An arginine on a strand of the target, a carboxypeptidase regulatory-like domain-containing protein, marks this site: it hydrogen-bonds to the backbone along the end of a 63-residue minibinder.

Target sequence: MTWITLFGVAIVVPALYHYPKAYATPVHAHDRACSVASLKGTYAFRRTGVNNVAGGPIAQIGIAVFNGDGTRGPIRTSRSTNGEIRDWTDVPPSGSYTVDPDCTGSFFDADGTKSNNVVVLDGGKRFFLLSVAPDTITVEEGHRFEGAD

Starting binder: DFLSDEEIIAIAIELGKILWEIKKKLKKEIKKNGDKNSELKKKLKIIEEIIKAIKRILYSYVL

Predicted complex (target, then binder):
């Protein structure tokens, strides 16, 4: 039996001391200021997960434009849905987005409903995206490669 | 060919924008009339079903 003392009252106290910073400081208290302008330019993205509306597992890549003003630009994308390929497809501009000062935000479809939550990284050079649309379990990440600097 | 996938997607997006504006106007009229107009509520439900169908198309294709 290892004495590591992870089992009992004494063990619990050391574990709490290892994580006090996570409970004491809100994630956005000292982070960089963000805004809708943080998402500006042309981004490469990849998305994976399950889209039951499309018929199941998806893997998808593309290029998306964000205008830096809360409006989304055009998309060119290719998706595999359970092995069936939709080749490169152009999607005209649609929907909108928000980014709060704590670098979290949301995407909205043309009908005003929320479709994703986003976290903006590296001053806007990257983002992570989680779908909140019904019948989807997908994540996406994006990397800006032109159009902001 | 006639009605490419890209044309279908573009049409679905434009219809979604139009229906969203109609939905907003219907909700405003229902609020103005104090929820007593059952015909406006029936129309709102129809619009919401059409939006759902459009979104199923878009999510099946690209979203």
């Amino acid at each position: 039996m290892t004495w590591i003392t992870l089992f009992g009252v004494a063990i619990v106290v050391p574990a709490l001391y290892h994580y006090p910073k996570a409970y004491a400081t809100p994630v956005h208290a000292h982070d960089r200021a963000c805004s809708v302008a943080s998402l500006k330019g042309t981004y490469a993205f990849r998305r994976t997960g399950v889209n039951n509306v499309a018929g199941g597992p998806i893997a998808q890549i593309g290029i998306a434009v964000f205008n830096g003003d809360g409006t989304r630009g055009p998309i060119r994308t290719s998706r595999s849905t359970n092995g069936e390929i939709r080749d490169w497809t152009d999607v005209p501009p649609s929907g909108s987005y928000t980014v709060d000062p704590d670098c979290t935000g949301s995407f909205f479809d043309a009908d005003g409903t929320k479709s994703n939550n986003v976290v903006v990284l590296d001053g806007g050079k990257r983002f992570f995206l989680l779908s909140v649309a019904p019948d989807t379990i997908t994540v996406e990440e994006g990397h800006r490669f032109e159009g902001a600097d | 060919d006639f009605l490419s996938d890209e044309e279908i997607i573009a049409i679905a997006i434009e219809l979604g924008k139009i229906l969203w504006e109609i939905k907003k106007k219907l909700k405003k009229e229902i609020k103005k009339n104090g929820d007593k107009n059952s015909e406006l509520k029936k129309k709102l439900k129809i619009i919401e079903e059409i939006i759902k169908a459009i979104k199923r198309i878009l999510y099946s294709y690209v979203l």

All structures and binding changes here are computed predictions, not experimental observations.

That arginine is R79. With target R47, N51, Q60 and R86, it holds the end of the binder's second helix and the short tail beyond. Earlier in that helix, binder K55 forms salt bridges with target D109 and D111. On the first helix, binder I9 and I13 lie against target V91, P92 and S94. Each mutant is made from the running best, initially the starting binder, and compared with it.

## Mutant 1: I13W+L63V

The modelled interface after I13W+L63V is plausibly far less stable. Binder I13 normally rests on target P92 and S94, while the L63 backbone bonds to target R47, N51 and R79. The mutant cannot be placed reliably. Tryptophan may be too bulky here, but the two changes cannot be separated.

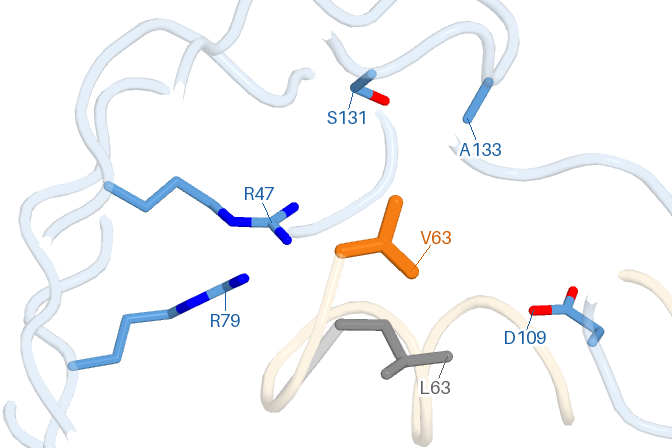
L63V near target R47, R79 and D109, with the old side chain gray, the new one orange and target residues blue. Each close-up shows one of several predicted models, with close polar atoms joined by dashes; some don't hold up in repeat predictions, and the text doesn't count them.

## Mutant 2: Y61W

Following Y61W, predicted binding is greatly reduced. Tryptophan lies against target R86 as tyrosine does, but the backbone hydrogen bond to that arginine disappears. Binder K17, K55 and Y59 also lose contacts, suggesting that the larger ring shifts how the whole binder sits.

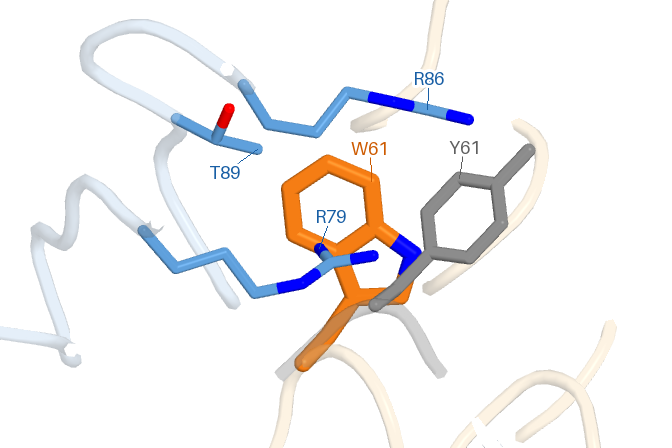
Y61W beside target R79, R86 and T89, with the old binder laid onto the new pose.

## Mutant 3: S60L

Given S60L, predicted binding drops. Binder S60, near the end of the second helix, only grazes target V53, A54 and R79. Leucine reaches A54 and gains a backbone bond to R79, but binder K17 loses its bond to target P93 and binder K55 its packing against target D111. The local gain may come at the expense of the wider fit.

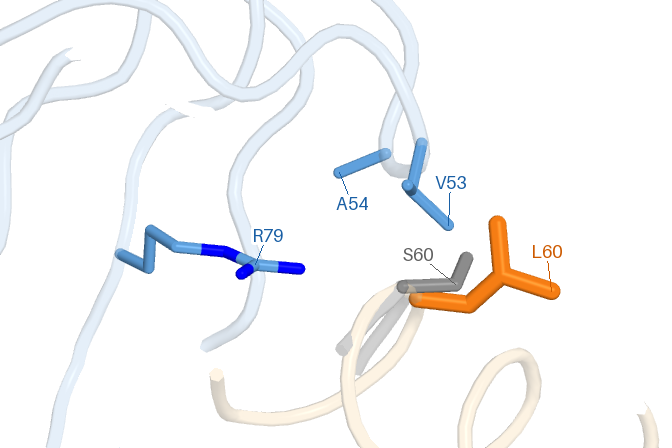
S60L with target V53, A54 and R79.

## Mutant 4: S60M

The computed binding call for S60M is a loss. Methionine meets target V53, and its backbone bonds to target R79. Binder V62 gains contact with target T89 but gives up its own bond to R79, and binder K55 again loses packing. Even a flexible side chain seems hard to accommodate in place of the small serine.

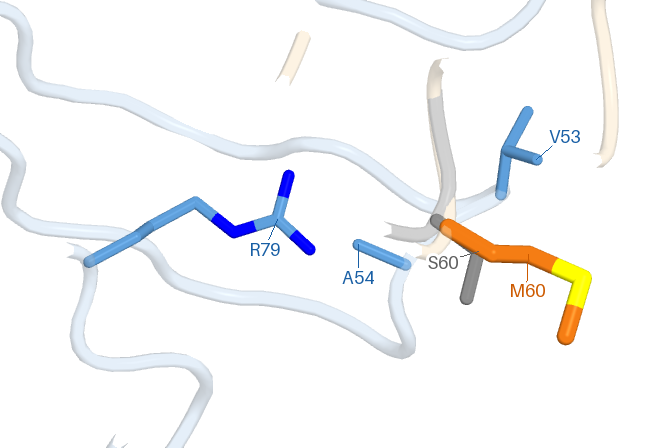
S60M with target V53, A54 and R79.

## Mutant 5: L63G

At a glance, L63G seems to hurt predicted binding badly. The binder's last residue keeps its backbone bond to target N51 but loses those to R47 and R79, and neighbouring V62 lets go of target Q60 and T77. A side chain can matter even where the backbone makes the bonds: glycine probably leaves the tail too mobile.

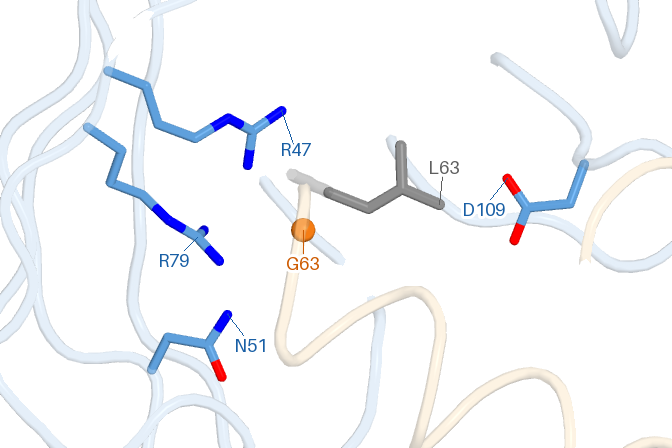
L63G among target R47, N51, R79 and D109.

## Mutant 6: K43I

The modelled interface after K43I is plausibly less stable. Neither lysine nor isoleucine makes lasting contact with the target from this second-helix position. Elsewhere, binder V62 picks up target T89 and binder K17 loses its bond to target P93. These distant shifts do not clearly explain the result.

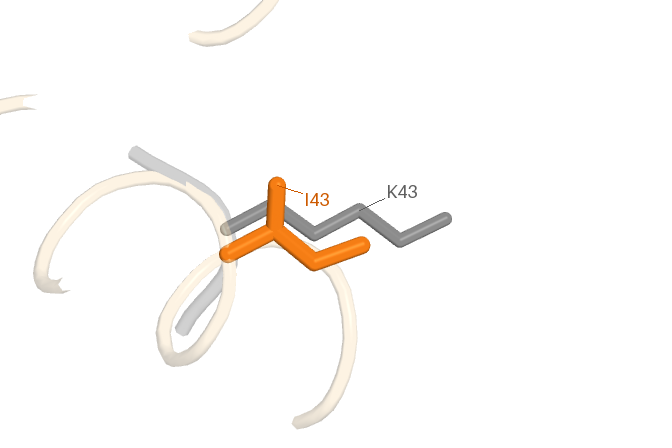
K43I, with no target residue near enough to draw.

## Mutant 7: E6L

Following E6L, predicted binding is sharply reduced. Binder E6, in the first helix, sits close to the like charge of target D90, yet it also bonds to the D90 backbone and packs against T89 and D90. Leucine keeps only the D90 packing. The lost contacts apparently outweigh any relief from repulsion.

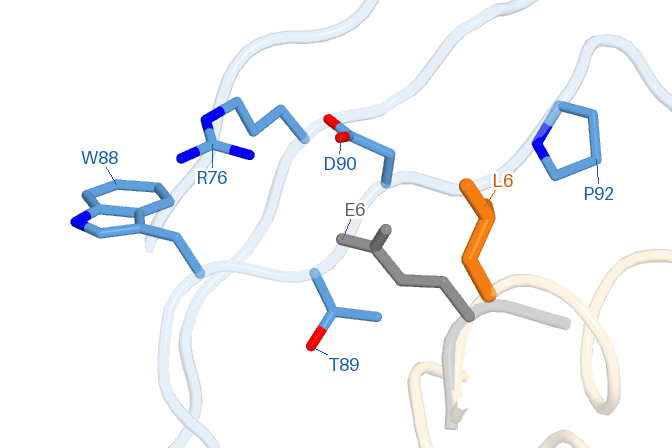
E6L beside target W88, T89 and D90.

## Mutant 8: E6D+R56F

Given E6D+R56F, expected binding drops. The shorter aspartate stays near the charge of target D90 but loses glutamate's hydrogen bond and packing. Phenylalanine preserves the contact of binder R56 with target V53, while binder Y61 loses its backbone bond to target R86. Lost reach at position 6 is a reasonable explanation, though it is not isolated.

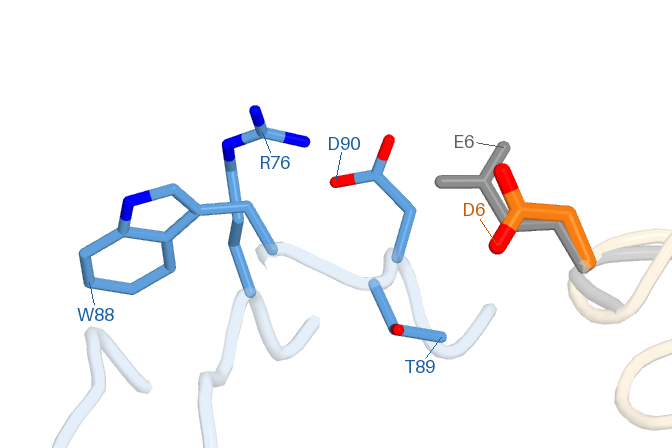
E6D beside target R76, W88, T89 and D90.

## Mutant 9: S60G+Y61H

The computed binding call for S60G+Y61H is a large loss. In the running best, S60 hardly meets the target and Y61 engages target R86. No dependable pose emerges for the mutant. Glycine could fray the helix end, and histidine could fit R86 less well, but both ideas are conjecture.

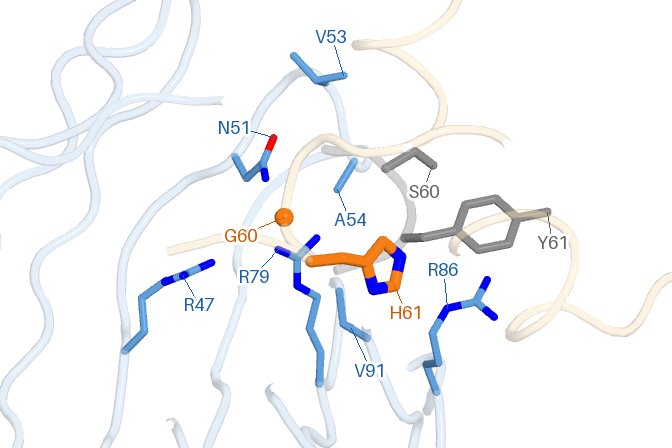
S60G+Y61H laid onto the earlier design's pose, near target V53, R79 and R86.

## Mutant 10: R56Q

On a quick reading, R56Q seems neutral for predicted binding. Glutamine lies against target V53 just as arginine does, so the positive charge at this second-helix position appears dispensable in this design. The change is not carried forward.

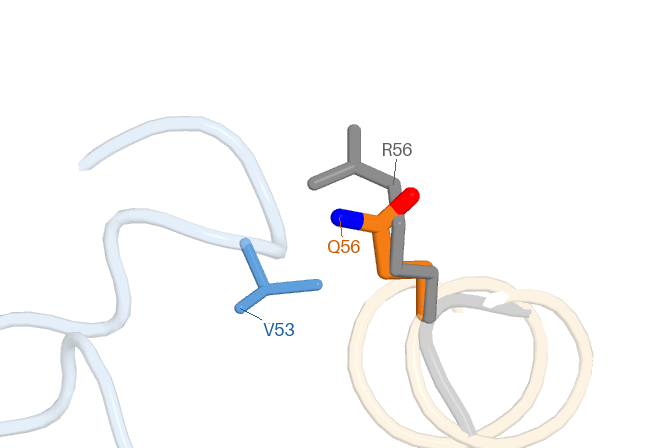
R56Q against target V53.

## Mutant 11: I13E

The modelled interface after I13E is plausibly much less stable. The change removes the first-helix isoleucine that covers target P92 and S94, and the binder finds no convincing placement. Burying a charge against proline is probably costly. Together with mutant 1, this suggests a preference for a moderately sized nonpolar side chain.

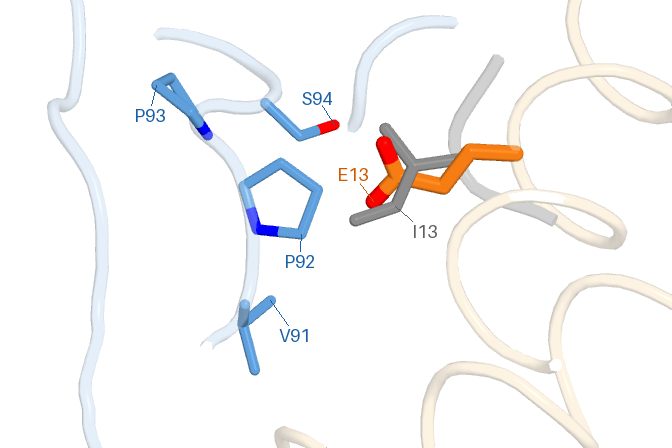
I13E beside target V91, P92, P93 and S94.

## Mutant 12: Y59W+Y61F

Following Y59W+Y61F, predicted binding is greatly reduced. Binder Y59 ordinarily fits against target V53 and A133 and hydrogen-bonds to target D109, while binder Y61 leans on target R86. Both hydroxyls are now gone and one ring is larger. Without a trustworthy pose, the contacts cannot tell us which difference matters.

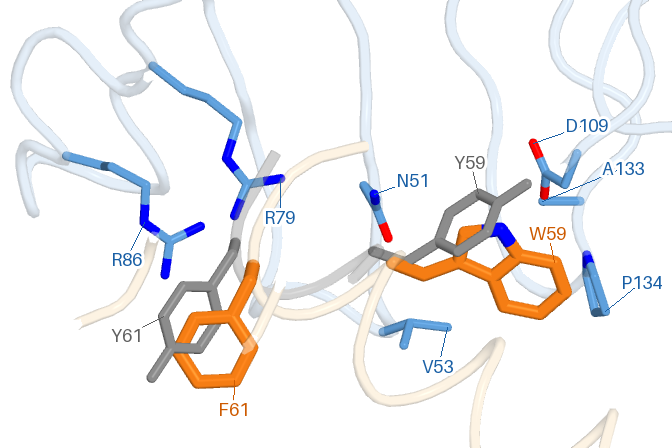
Y59W+Y61F with target V53, R86, D109 and A133.

## Mutant 13: Y59F+S60L

Given Y59F+S60L, computed binding drops. Phenylalanine keeps the packing against target V53 and A133 and adds T136, but the bonds to target D109 and N51 disappear. Leucine reaches target V53 and bonds through its backbone to target R79, which binder V62 releases. Since S60L is unfavorable alone, the pair says little about Y59F itself.

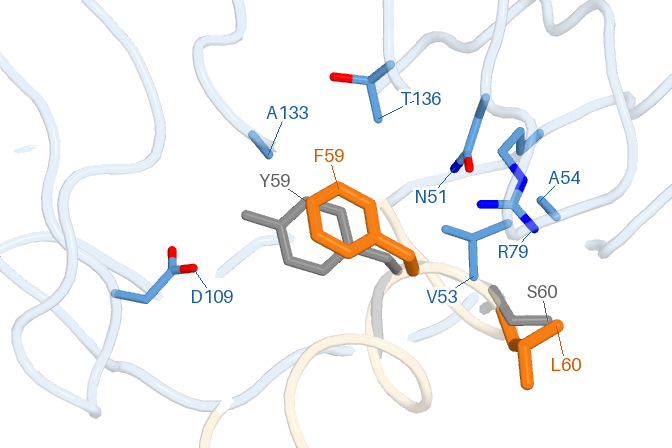
Y59F+S60L with target V53, R79, D109, A133 and T136.

## Mutant 14: G16L

The computed binding call for G16L is a gain. Binder G16, in the first helix, has no lasting target contact, whereas leucine reaches target A110. It probably fills an empty space beside that small nonpolar residue, and replacing glycine may also steady the helix. This mutant becomes the running best.

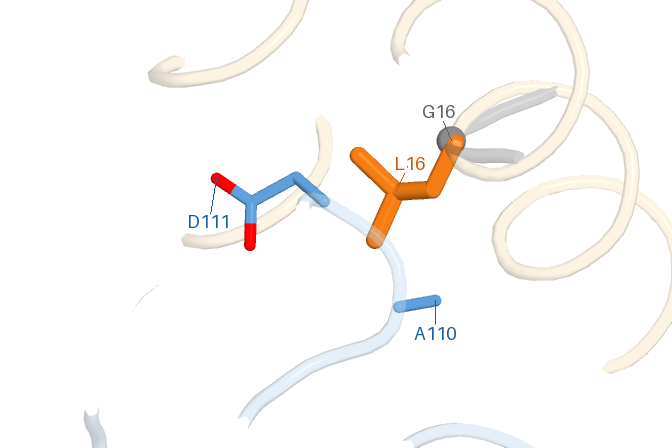
G16L beside target A110 and D111.

## Mutant 15: Y59F+L63G

At first sight, Y59F+L63G seems to hurt predicted binding severely. Binder position 59 still packs against the target but loses its hydrogen bond to target D109 and its backbone bonds to target N51 and R79. Glycine at the binder's end also releases R79. Both changes plausibly weaken the same polar network.

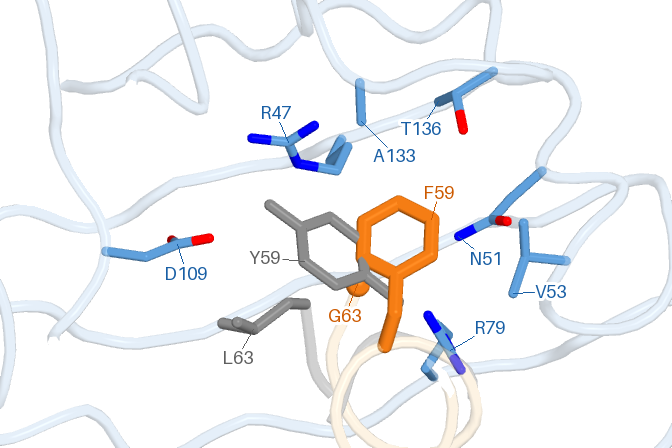
Y59F+L63G among target R47, N51, R79 and D109.

## Mutant 16: D5A+R56M

The modelled interface after D5A+R56M is plausibly less stable. Alanine removes the salt bridge from binder D5, early in the first helix, to target R86. Methionine maintains the contact with target V53. Because position 56 tolerates glutamine, the missing bridge is the likelier cause, although neither change is tested alone.

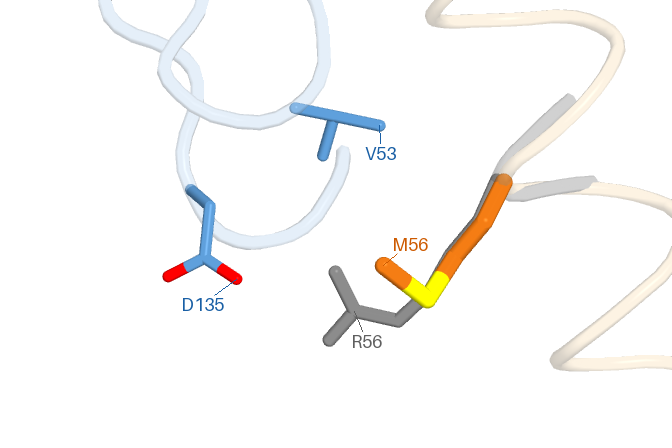
R56M near target V53 and D135.

## Mutant 17: Y59F

Following Y59F, predicted binding is sharply reduced. Only a hydroxyl is removed, yet the bond to target D109 and the backbone bonds to target N51 and R79 all vanish. The ring leaves target V53, A133 and T136 for N51 and A54. The hydroxyl probably helps position this part of the helix, though the ring retains its main packing in mutants 13 and 15.

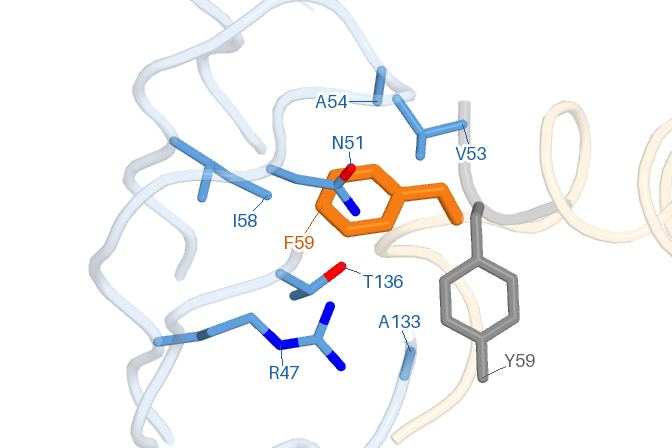
Y59F among target N51, V53, A54, A133 and T136.

## Mutant 18: A10Y+Y61W

Given A10Y+Y61W, expected binding drops. On the first helix, tyrosine packs against target P92, which alanine only brushes. Tryptophan touches target R86 and T89, but its backbone bonds to target Q60 instead of R86. That lost bond echoes mutant 2 and may contribute, while the separate effect of A10Y is unknown.

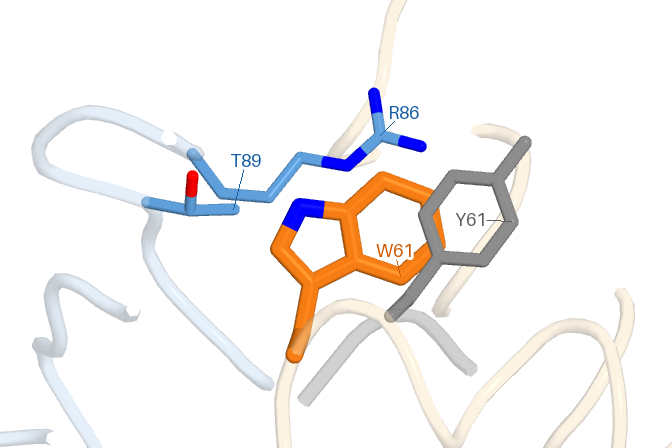
Y61W against target R86 and T89.

## Mutant 19: W20G+Y61L

The computed binding call for W20G+Y61L is a gain. Glycine gives up the first-helix tryptophan's packing against target D111 and G112, but binder L16 now reaches D111 and binder K23 forms a salt bridge with it. Binder L61 keeps both the packing and the backbone bond to target R86, and the backbones of binder S60 and L61 gain bonds to target R79. Binder K17 and V62 lose some contacts. Smaller side chains may let the helices settle more favorably, but neither change can take the credit alone. Both are carried forward.

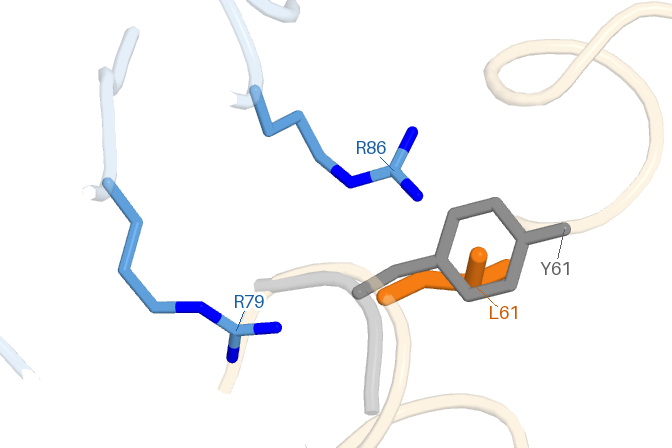
Y61L beside target R79 and R86.

## What the target asks of a binder

The best design overall is G16L+W20G+Y61L. It has a confidently modelled interface and is predicted to bind far better than the start.

Final sequence: DFLSDEEIIAIAIELLKILGEIKKKLKKEIKKNGDKNSELKKKLKIIEEIIKAIKRILYSLVL

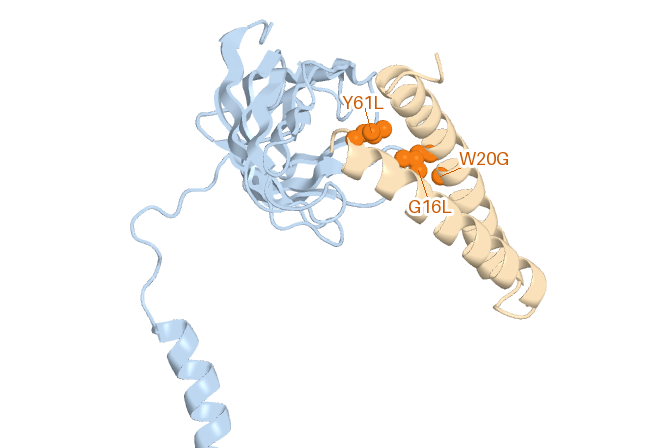
The final complex, with the target pale blue, the binder pale orange and G16L+W20G+Y61L as orange spheres.

The predictions favor a binder whose last residues present their backbone to target R47, N51, Q60, R79 and R86. They favor tyrosine at binder position 59, with its ring against target V53 and A133 and its hydroxyl available to target D109. Binder position 60 does best as the small serine and position 63 as leucine. At position 61, leucine, tested only alongside W20G, preserves the hold on target R86.

Along the binder's first helix, the preferred pattern is an aspartate at 5 facing target R86, a glutamate at 6 long enough to reach the target D90 backbone, isoleucine at 13 over target P92, and leucine at 16 against target A110. Binder K23 and K55 complement the acidic target loop bearing D109 and D111, though neither lysine is varied. Binder position 56 accepts glutamine.

The predictions disfavor glycine at the binder's last position, leucine or methionine at 60, tryptophan at 61 and a negative charge at 13. They also argue against giving up the hydrogen bonds of binder E6 or Y59 for nonpolar contact alone.